Editing an antibody Fv against Rpo11

The target is the RNA polymerase subunit Rpo11 from a Candidatus Aenigmatarchaeota archaeon: MELKKLEDTGKRLIAEFGEETIAFANMVKDKLWEDPSVKEAATIMEHPYLSKPKILVDVSRGSPQAALEKAAEKLSDEAKEFADKFKDALKK

The starting antibody has these variable domains: VH: EVQLVESGGGLVQPGGSLRLSCAASGFTDTPGSMHWVRQAPGKGLEWVAYINLRGGYTSYADSVKGRFTISADTSKNTAYLQMNSLRAEDTAVYYCARVDYVYAITLAYWGQGTLVTVSS VL: DIQMTQSPSSLSASVGDRVTITCRASQSIYFLLAWYQQKPGKAPKLLIYSASNLYSGVPSRFSGSRSGTDFTLTISSLQPEDFATYYCQQGYFGDTPGTFGQGTKVEIK

Backbone model:
Amino acid sequence: MELKKLEDTGKRLIAEFGEETIAFANMVKDKLWEDPSVKEAATIMEHPYLSKPKILVDVSRGSPQAALEKAAEKLSDEAKEFADKFKDALKK
Amino acid sequence: EVQLVESGGGLVQPGGSLRLSCAASGFTDTPGSMHWVRQAPGKGLEWVAYINLRGGYTSYADSVKGRFTISADTSKNTAYLQMNSLRAEDTAVYYCARVDYVYAITLAYWGQGTLVTVSS
Amino acid sequence: DIQMTQSPSSLSASVGDRVTITCRASQSIYFLLAWYQQKPGKAPKLLIYSASNLYSGVPSRFSGSRSGTDFTLTISSLQPEDFATYYCQQGYFGDTPGTFGQGTKVEIK
Repeated sequence: MELKKLEDTGKRLIAEFGEETIAFANMVKDKLWEDPSVKEAATIMEHPYLSKPKILVDVSRGSPQAALEKAAEKLSDEAKEFADKFKDALKK
Repeated sequence: EVQLVESGGGLVQPGGSLRLSCAASGFTDTPGSMHWVRQAPGKGLEWVAYINLRGGYTSYADSVKGRFTISADTSKNTAYLQMNSLRAEDTAVYYCARVDYVYAITLAYWGQGTLVTVSS
Repeated sequence: DIQMTQSPSSLSASVGDRVTITCRASQSIYFLLAWYQQKPGKAPKLLIYSASNLYSGVPSRFSGSRSGTDFTLTISSLQPEDFATYYCQQGYFGDTPGTFGQGTKVEIK
């Protein structure tokens, strides 16, 4: 996953995903909203076919980077849990 | 069937106070921000204030800082604008509006507006 | 603070005309610009988000474009229901309040 910073004020980050889809960006956004430090989170797409998806993160405390790291970690944990459950279901 | 309904507008003397309400219904997504935008008669739109409905963070236009307070009661799906020390230039239709984060940070949902008239 | 300079302030046009309205931001706002339509006595309606994307239910005769800090709303073939006032708004929220352009009134010629 590649992220390009478009703005970083210490409290607001706007970043662009390199190869990921809007669906992935939305998954990250939804995890950010679970974080009580997050004031706003949004996914942004200038053009549905010609632009890359972007994510906006505003925080009330800490940093947007820390909030993104926690969101990514939570997504990774959920993906691992799904994989383990899927393996178990297929053995039967 | 998302709906925003403003109320609380009316006639008030300079220096007086009013409290506007914005009741929201039909939203099924995670709470976002709520905005107040006003329009003086014959004039353009002016952003006034917003609140993050989750954490309660607020921001105000310079023209209203120190006089207006935005708040919310999430149990009632209602945002409020407390307007104190009103001036003639505060005369406007006040709209509440809500961001649709599926479509970036834009005001996708608007109420019908409530008129505030500040006159001697 | 970010200034949004909208032009023209008004224009007269006939049904079927191509209409172009512009907004210029005083600094970079990336693509975080929205266009709204407002008819007398009514609330604004969102037309375009993120500079160029049509909001749900908006007719395809409306389009938006961006070149740097210059943003354009185009109506390819004006219809009777399009006579209204149009506003741009920068969506660069947070500690910086969202700013509207002054509006463009589109009138019947």

Binder residues carry the prefix H: (heavy) or L: (light), and target residues carry none. Numbering is sequential along each chain. All structures and binding effects here are computed, and would need testing by experiment.

The site spans a helix bearing W33 and E34, a strand from K39 to I44, the loop after it, and neighbouring strands. Initially the heavy chain covers W33 and the central strand, while the light chain meets I14, I44 and E46. Each candidate is made from the current lead, at first the starting design, and compared with it.

1. The edit is Y to L at position L:92, where the CDR-L3 tyrosine grazes R12. With this edit, the binder is predicted to bind about as strongly, and the lead stays. The leucine's placement is uncertain, but the tie suggests that the ring contributes little.

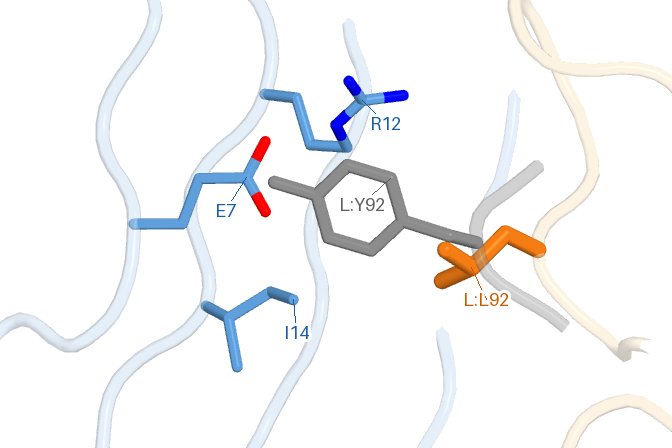
Y to L at L:92 near E7, R12 and I14, with the old side chain gray, the new one orange and target residues blue. In every panel, a dashed line is a polar contact in that particular model; the description keeps to bonds found in a majority of the models.

2. The edit is S to D at position L:50, a CDR-L2 serine lightly touching I44, M45 and E46. Predicted affinity comes out behind the current lead. No reliable pose emerges, though a carboxylate may be unwelcome beside hydrophobic residues and the acidic E46.

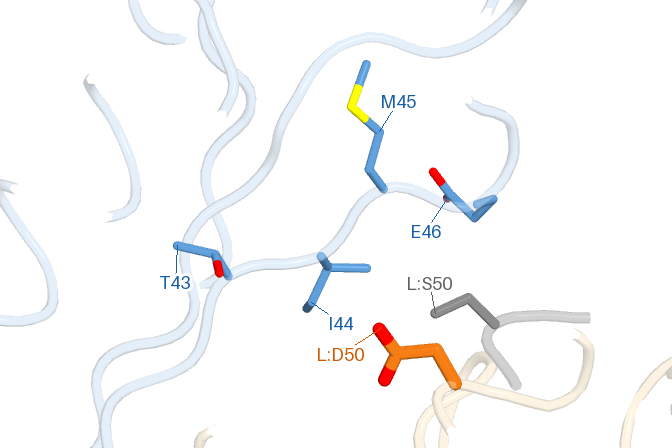
S to D at L:50, with T43, I44, M45 and E46.

3. The edit is Y to R at position H:101. This CDR-H3 tyrosine lies against W33 and A42 and hydrogen-bonds to E40. Modelled binding is indistinguishable from the lead's, so the tyrosine stays. Arginine forms a salt bridge with D30 and a hydrogen bond from its backbone to K29, apparently trading aromatic packing for polar contacts of similar worth.

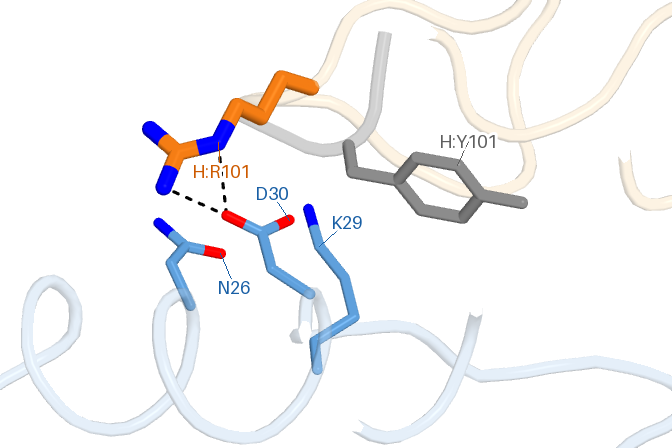
Y to R at H:101 near N26, K29 and D30, with the old binder laid onto the new pose.

4. This candidate combines T to G at position H:30, G to S at H:32 and A to G at H:104. The threonine rests on W33, the glycine has no steady contact, and the alanine rests on I44. In the model it seems no different as a binder, and is not kept. Its pose is uncertain, and a combined tie could conceal opposing effects.

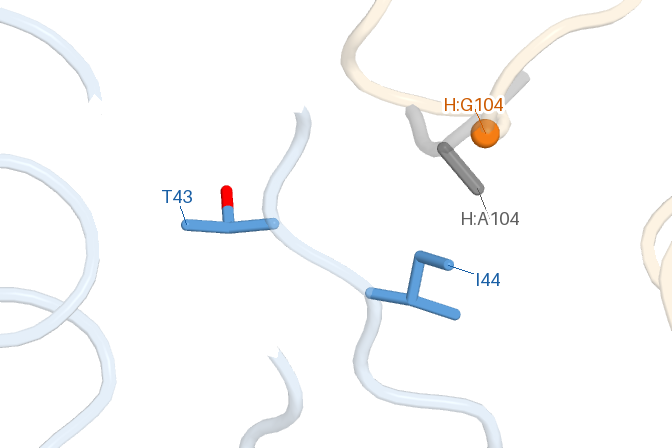
A to G at H:104, with T43 and I44.

5. The edit is F to H at position L:93, whose ring brushes R12 and E40. The edited binder is expected to bind just as strongly, leaving the lead unchanged. Histidine still grazes R12, and small contact changes follow elsewhere. This peripheral position seems to tolerate a more polar ring.

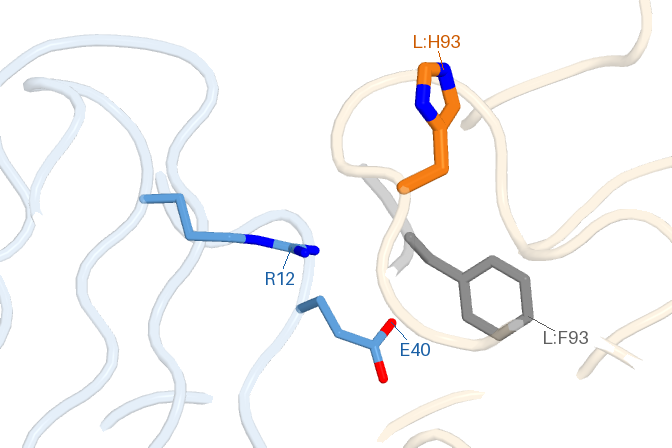
F to H at L:93, with R12 and E40.

6. The edits are R to K at position H:54, Y to W at H:101 and F to H at L:93. The arginine lies along W33 and E34 and hydrogen-bonds to the W33 backbone; the tyrosine meets W33, E40 and A42; the phenylalanine skims R12 and E40. Computed affinity comes out even, and the lead stands. Lysine pairs with E34, tryptophan reaches N26 and K29, and histidine rests on E40. The new contacts may simply offset those surrendered.

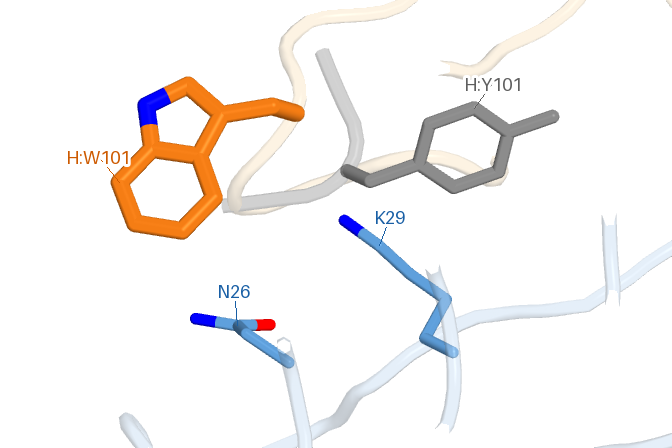
Y to W at H:101 near N26 and K29, with the old binder laid onto the new pose.

7. The edit is A to G at position H:104 alone, removing the CDR-H3 methyl group that meets I44. Predicted binding is superior, and this becomes the current lead. Glycine only brushes T43 and I44, but L:F31 gains packing on M45 and L:N53 on P48. A smaller, more flexible residue may let the light chain settle closer. The accompanying edits in candidate 4 may have masked this benefit.

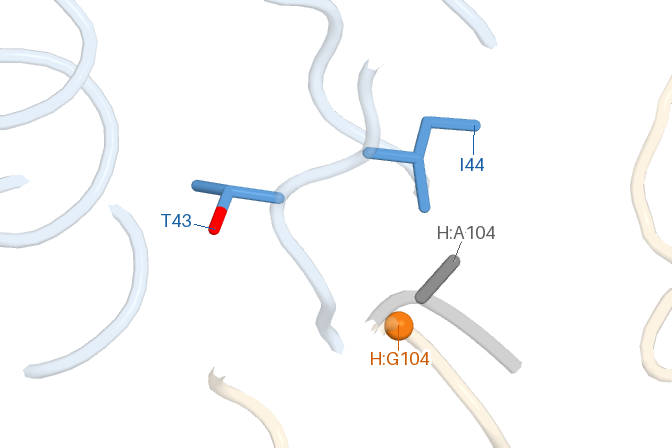
A to G at H:104 as a single edit, with T43 and I44.

8. The edits are N to Q at position H:52, F to I at L:31 and T to P at L:96. In the current lead, the asparagine hydrogen-bonds to the V38 backbone, the phenylalanine covers I44, M45, E46 and K54, and the threonine has no steady contact. The modelled variant appears to be a stronger binder, and all three edits carry forward.

The longer glutamine packs against W33 and hydrogen-bonds to E40, while H:R54 and H:G55 gain hydrogen bonds to the helix backbone. Isoleucine retains E46, and proline stays off the target. Light-chain contacts with L6 and E7 disappear, as does a salt bridge to E46. A better CDR-H2 fit may outweigh these losses, but no edit can be credited individually.

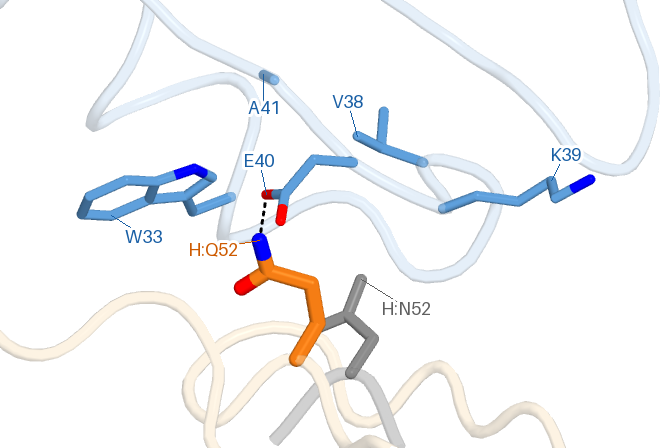
N to Q at H:52, with W33, V38, K39, E40 and A41.

9. The edit is Y to R at position H:57, a CDR-H2 tyrosine lying against K39 and S60. So edited, the binder is predicted to bind far less strongly, and its pose cannot be trusted. An aromatic ring suits lysine's long side chain, whereas arginine probably sacrifices that packing and brings like charges together.

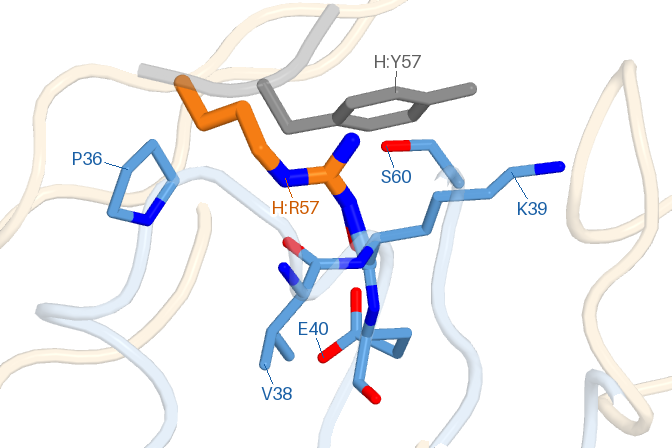
Y to R at H:57, with P36, V38, K39, E40 and S60.

10. The edits are P to R at position H:31, I to R at H:105 and F to H at L:93. The proline grazes W33, the isoleucine packs against A42 and L56, and the phenylalanine brushes D58. Expected affinity falls behind the lead. H:R31 engages D30 and W33, and the histidine loses steady contact. H:R105 pairs with D58 but approaches the positive R12, while H:S33 and H:Q52 lose their hydrogen bonds to E40. Charge at H:105 is a plausible cost, though it is not isolated here.

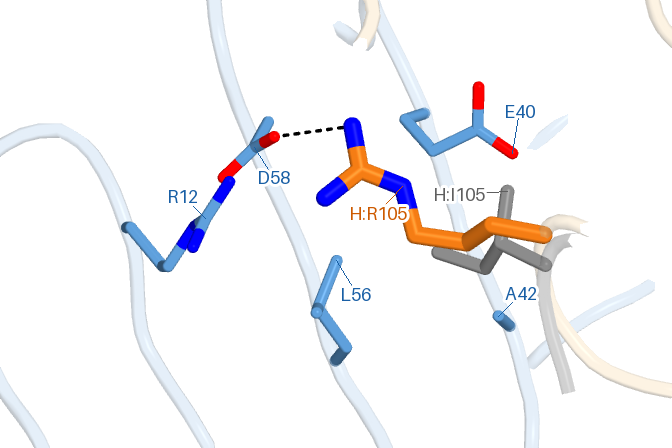
I to R at H:105, with R12, E40, A42, L56 and D58.

11. The edits are Q to K at position H:52 and Y to D at H:103. The glutamine contacts W33 and E40, while the tyrosine has no steady partner. Computed binding is far superior, and the pair enters the current lead. Lysine lies along K39 and forms a salt bridge with E40. The aspartate makes a backbone-to-backbone hydrogen bond with T43, and H:Y101 leaves E40 for N26 and K29. Charge pairing and a reseated CDR-H3 may both help; their shares are unknown.

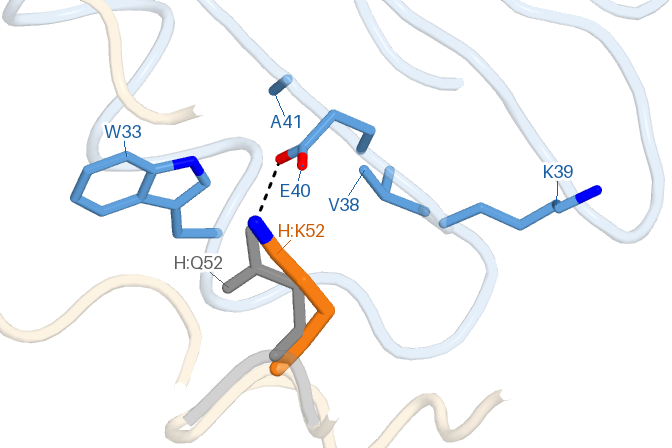
Q to K at H:52, with W33, V38, K39, E40 and A41.

12. The edit is I to K at position H:105, which now packs against E40 and A42. In the model this is a much weaker binder, with no dependable pose. Together with candidate 10, it suggests that this spot favors compact hydrophobic packing over a long positive side chain, despite the acid nearby.

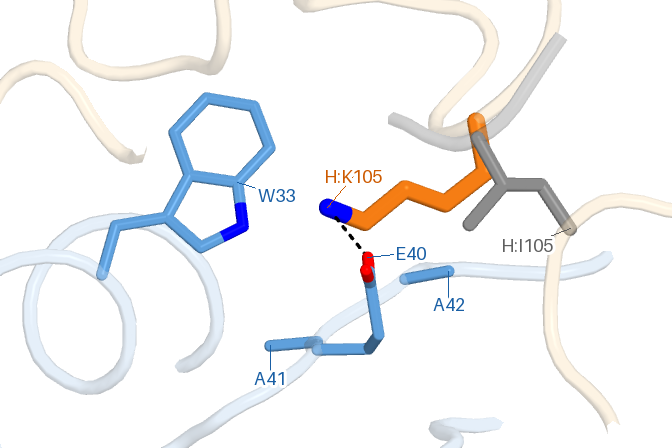
I to K at H:105, with W33, E40, A41 and A42.

13. The edits are T to G at position H:30 and V to N at H:102. The threonine now rests on D30, and the valine skims K29 and T43. With both edits, the binder is expected to bind less strongly. The asparagine's backbone hydrogen-bonds to T43, but glycine only grazes the helix, and packing of H:K52 on K39 and H:Y101 on K29 is lost. The added bond apparently cannot repay the looser fit.

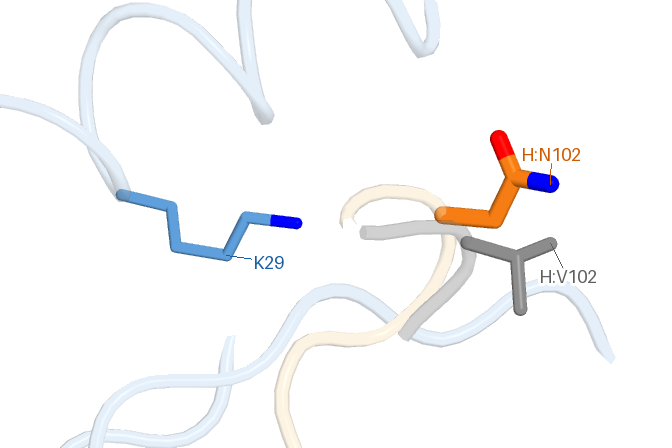
V to N at H:102, with K29.

14. The edits are G to S at position H:32, D to Y at H:103 and Y to T at L:30. The glycine brushes W33, the aspartate bonds to the T43 backbone, and the tyrosine spans I14, I44 and E46, hydrogen-bonding to the last. Predicted affinity comes out far behind, and no pose is clear. Threonine is probably too short to replace that ring, and reverting H:103 may undo an earlier gain, but the causes cannot be separated.

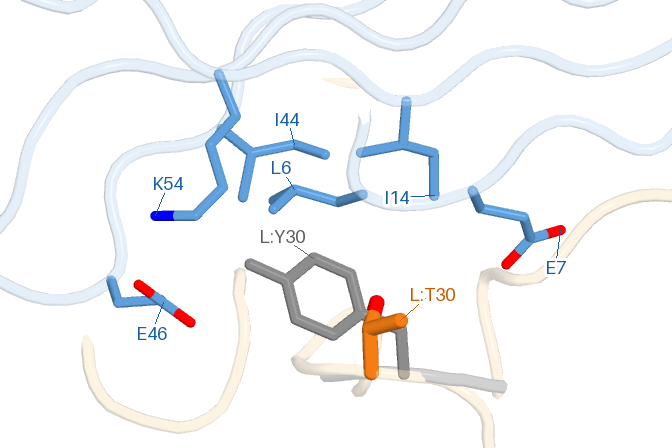
Y to T at L:30, with L6, E7, I14, I44, E46 and K54.

15. The edits are G to V at position H:32, N to R at L:53 and F to Q at L:93. The glycine lies lightly against W33, the asparagine hydrogen-bonds to the M45 backbone and packs on P48, and the phenylalanine rests on R12. Modelled binding is far inferior. Neither valine nor arginine holds a steady contact, and glutamine only skims R12 and E40. The pose shifts, breaking the salt bridges from H:K52 to E40 and H:R54 to E34. Added bulk may displace the binder, though no single edit is implicated.

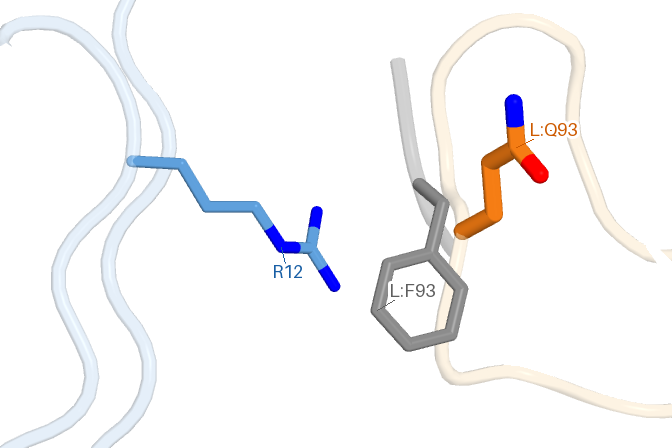
F to Q at L:93, with R12.

The best design is candidate 11, predicted with a confident interface to bind far more strongly than the start: VH: EVQLVESGGGLVQPGGSLRLSCAASGFTDTPGSMHWVRQAPGKGLEWVAYIKLRGGYTSYADSVKGRFTISADTSKNTAYLQMNSLRAEDTAVYYCARVDYVDGITLAYWGQGTLVTVSS VL: DIQMTQSPSSLSASVGDRVTITCRASQSIYILLAWYQQKPGKAPKLLIYSASNLYSGVPSRFSGSRSGTDFTLTISSLQPEDFATYYCQQGYFGDPPGTFGQGTKVEIK

It carries N to K at H:52, Y to D at H:103, A to G at H:104, F to I at L:31 and T to P at L:96.

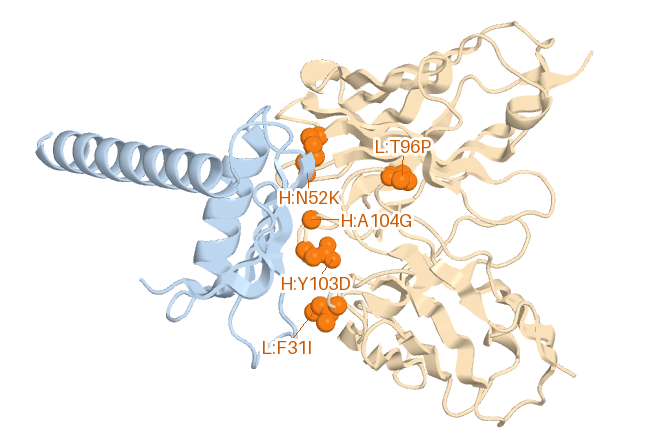
The final complex, with the target pale blue, the binder pale orange and side chains that differ from the start as orange spheres.

Against this target, the predictions favor positive side chains at H:52 and H:54 facing E40 and E34, an aromatic ring at H:57 against K39, and hydrophobic isoleucine at H:105 over A42. CDR-H3 does best with glycine at H:104, and the favored design joins the backbone of H:D103 to T43. On the light chain, it keeps tyrosine at L:30, hydrophobic residues at L:31 and L:32 around I44, and asparagine at L:53 bonding to the M45 backbone, although these preferences are not tested singly. H:101, L:92 and L:93 tolerate substitution in the starting design. The predictions disfavor an acid at L:50 and positive charge at H:57 or H:105, especially where a charge replaces established packing.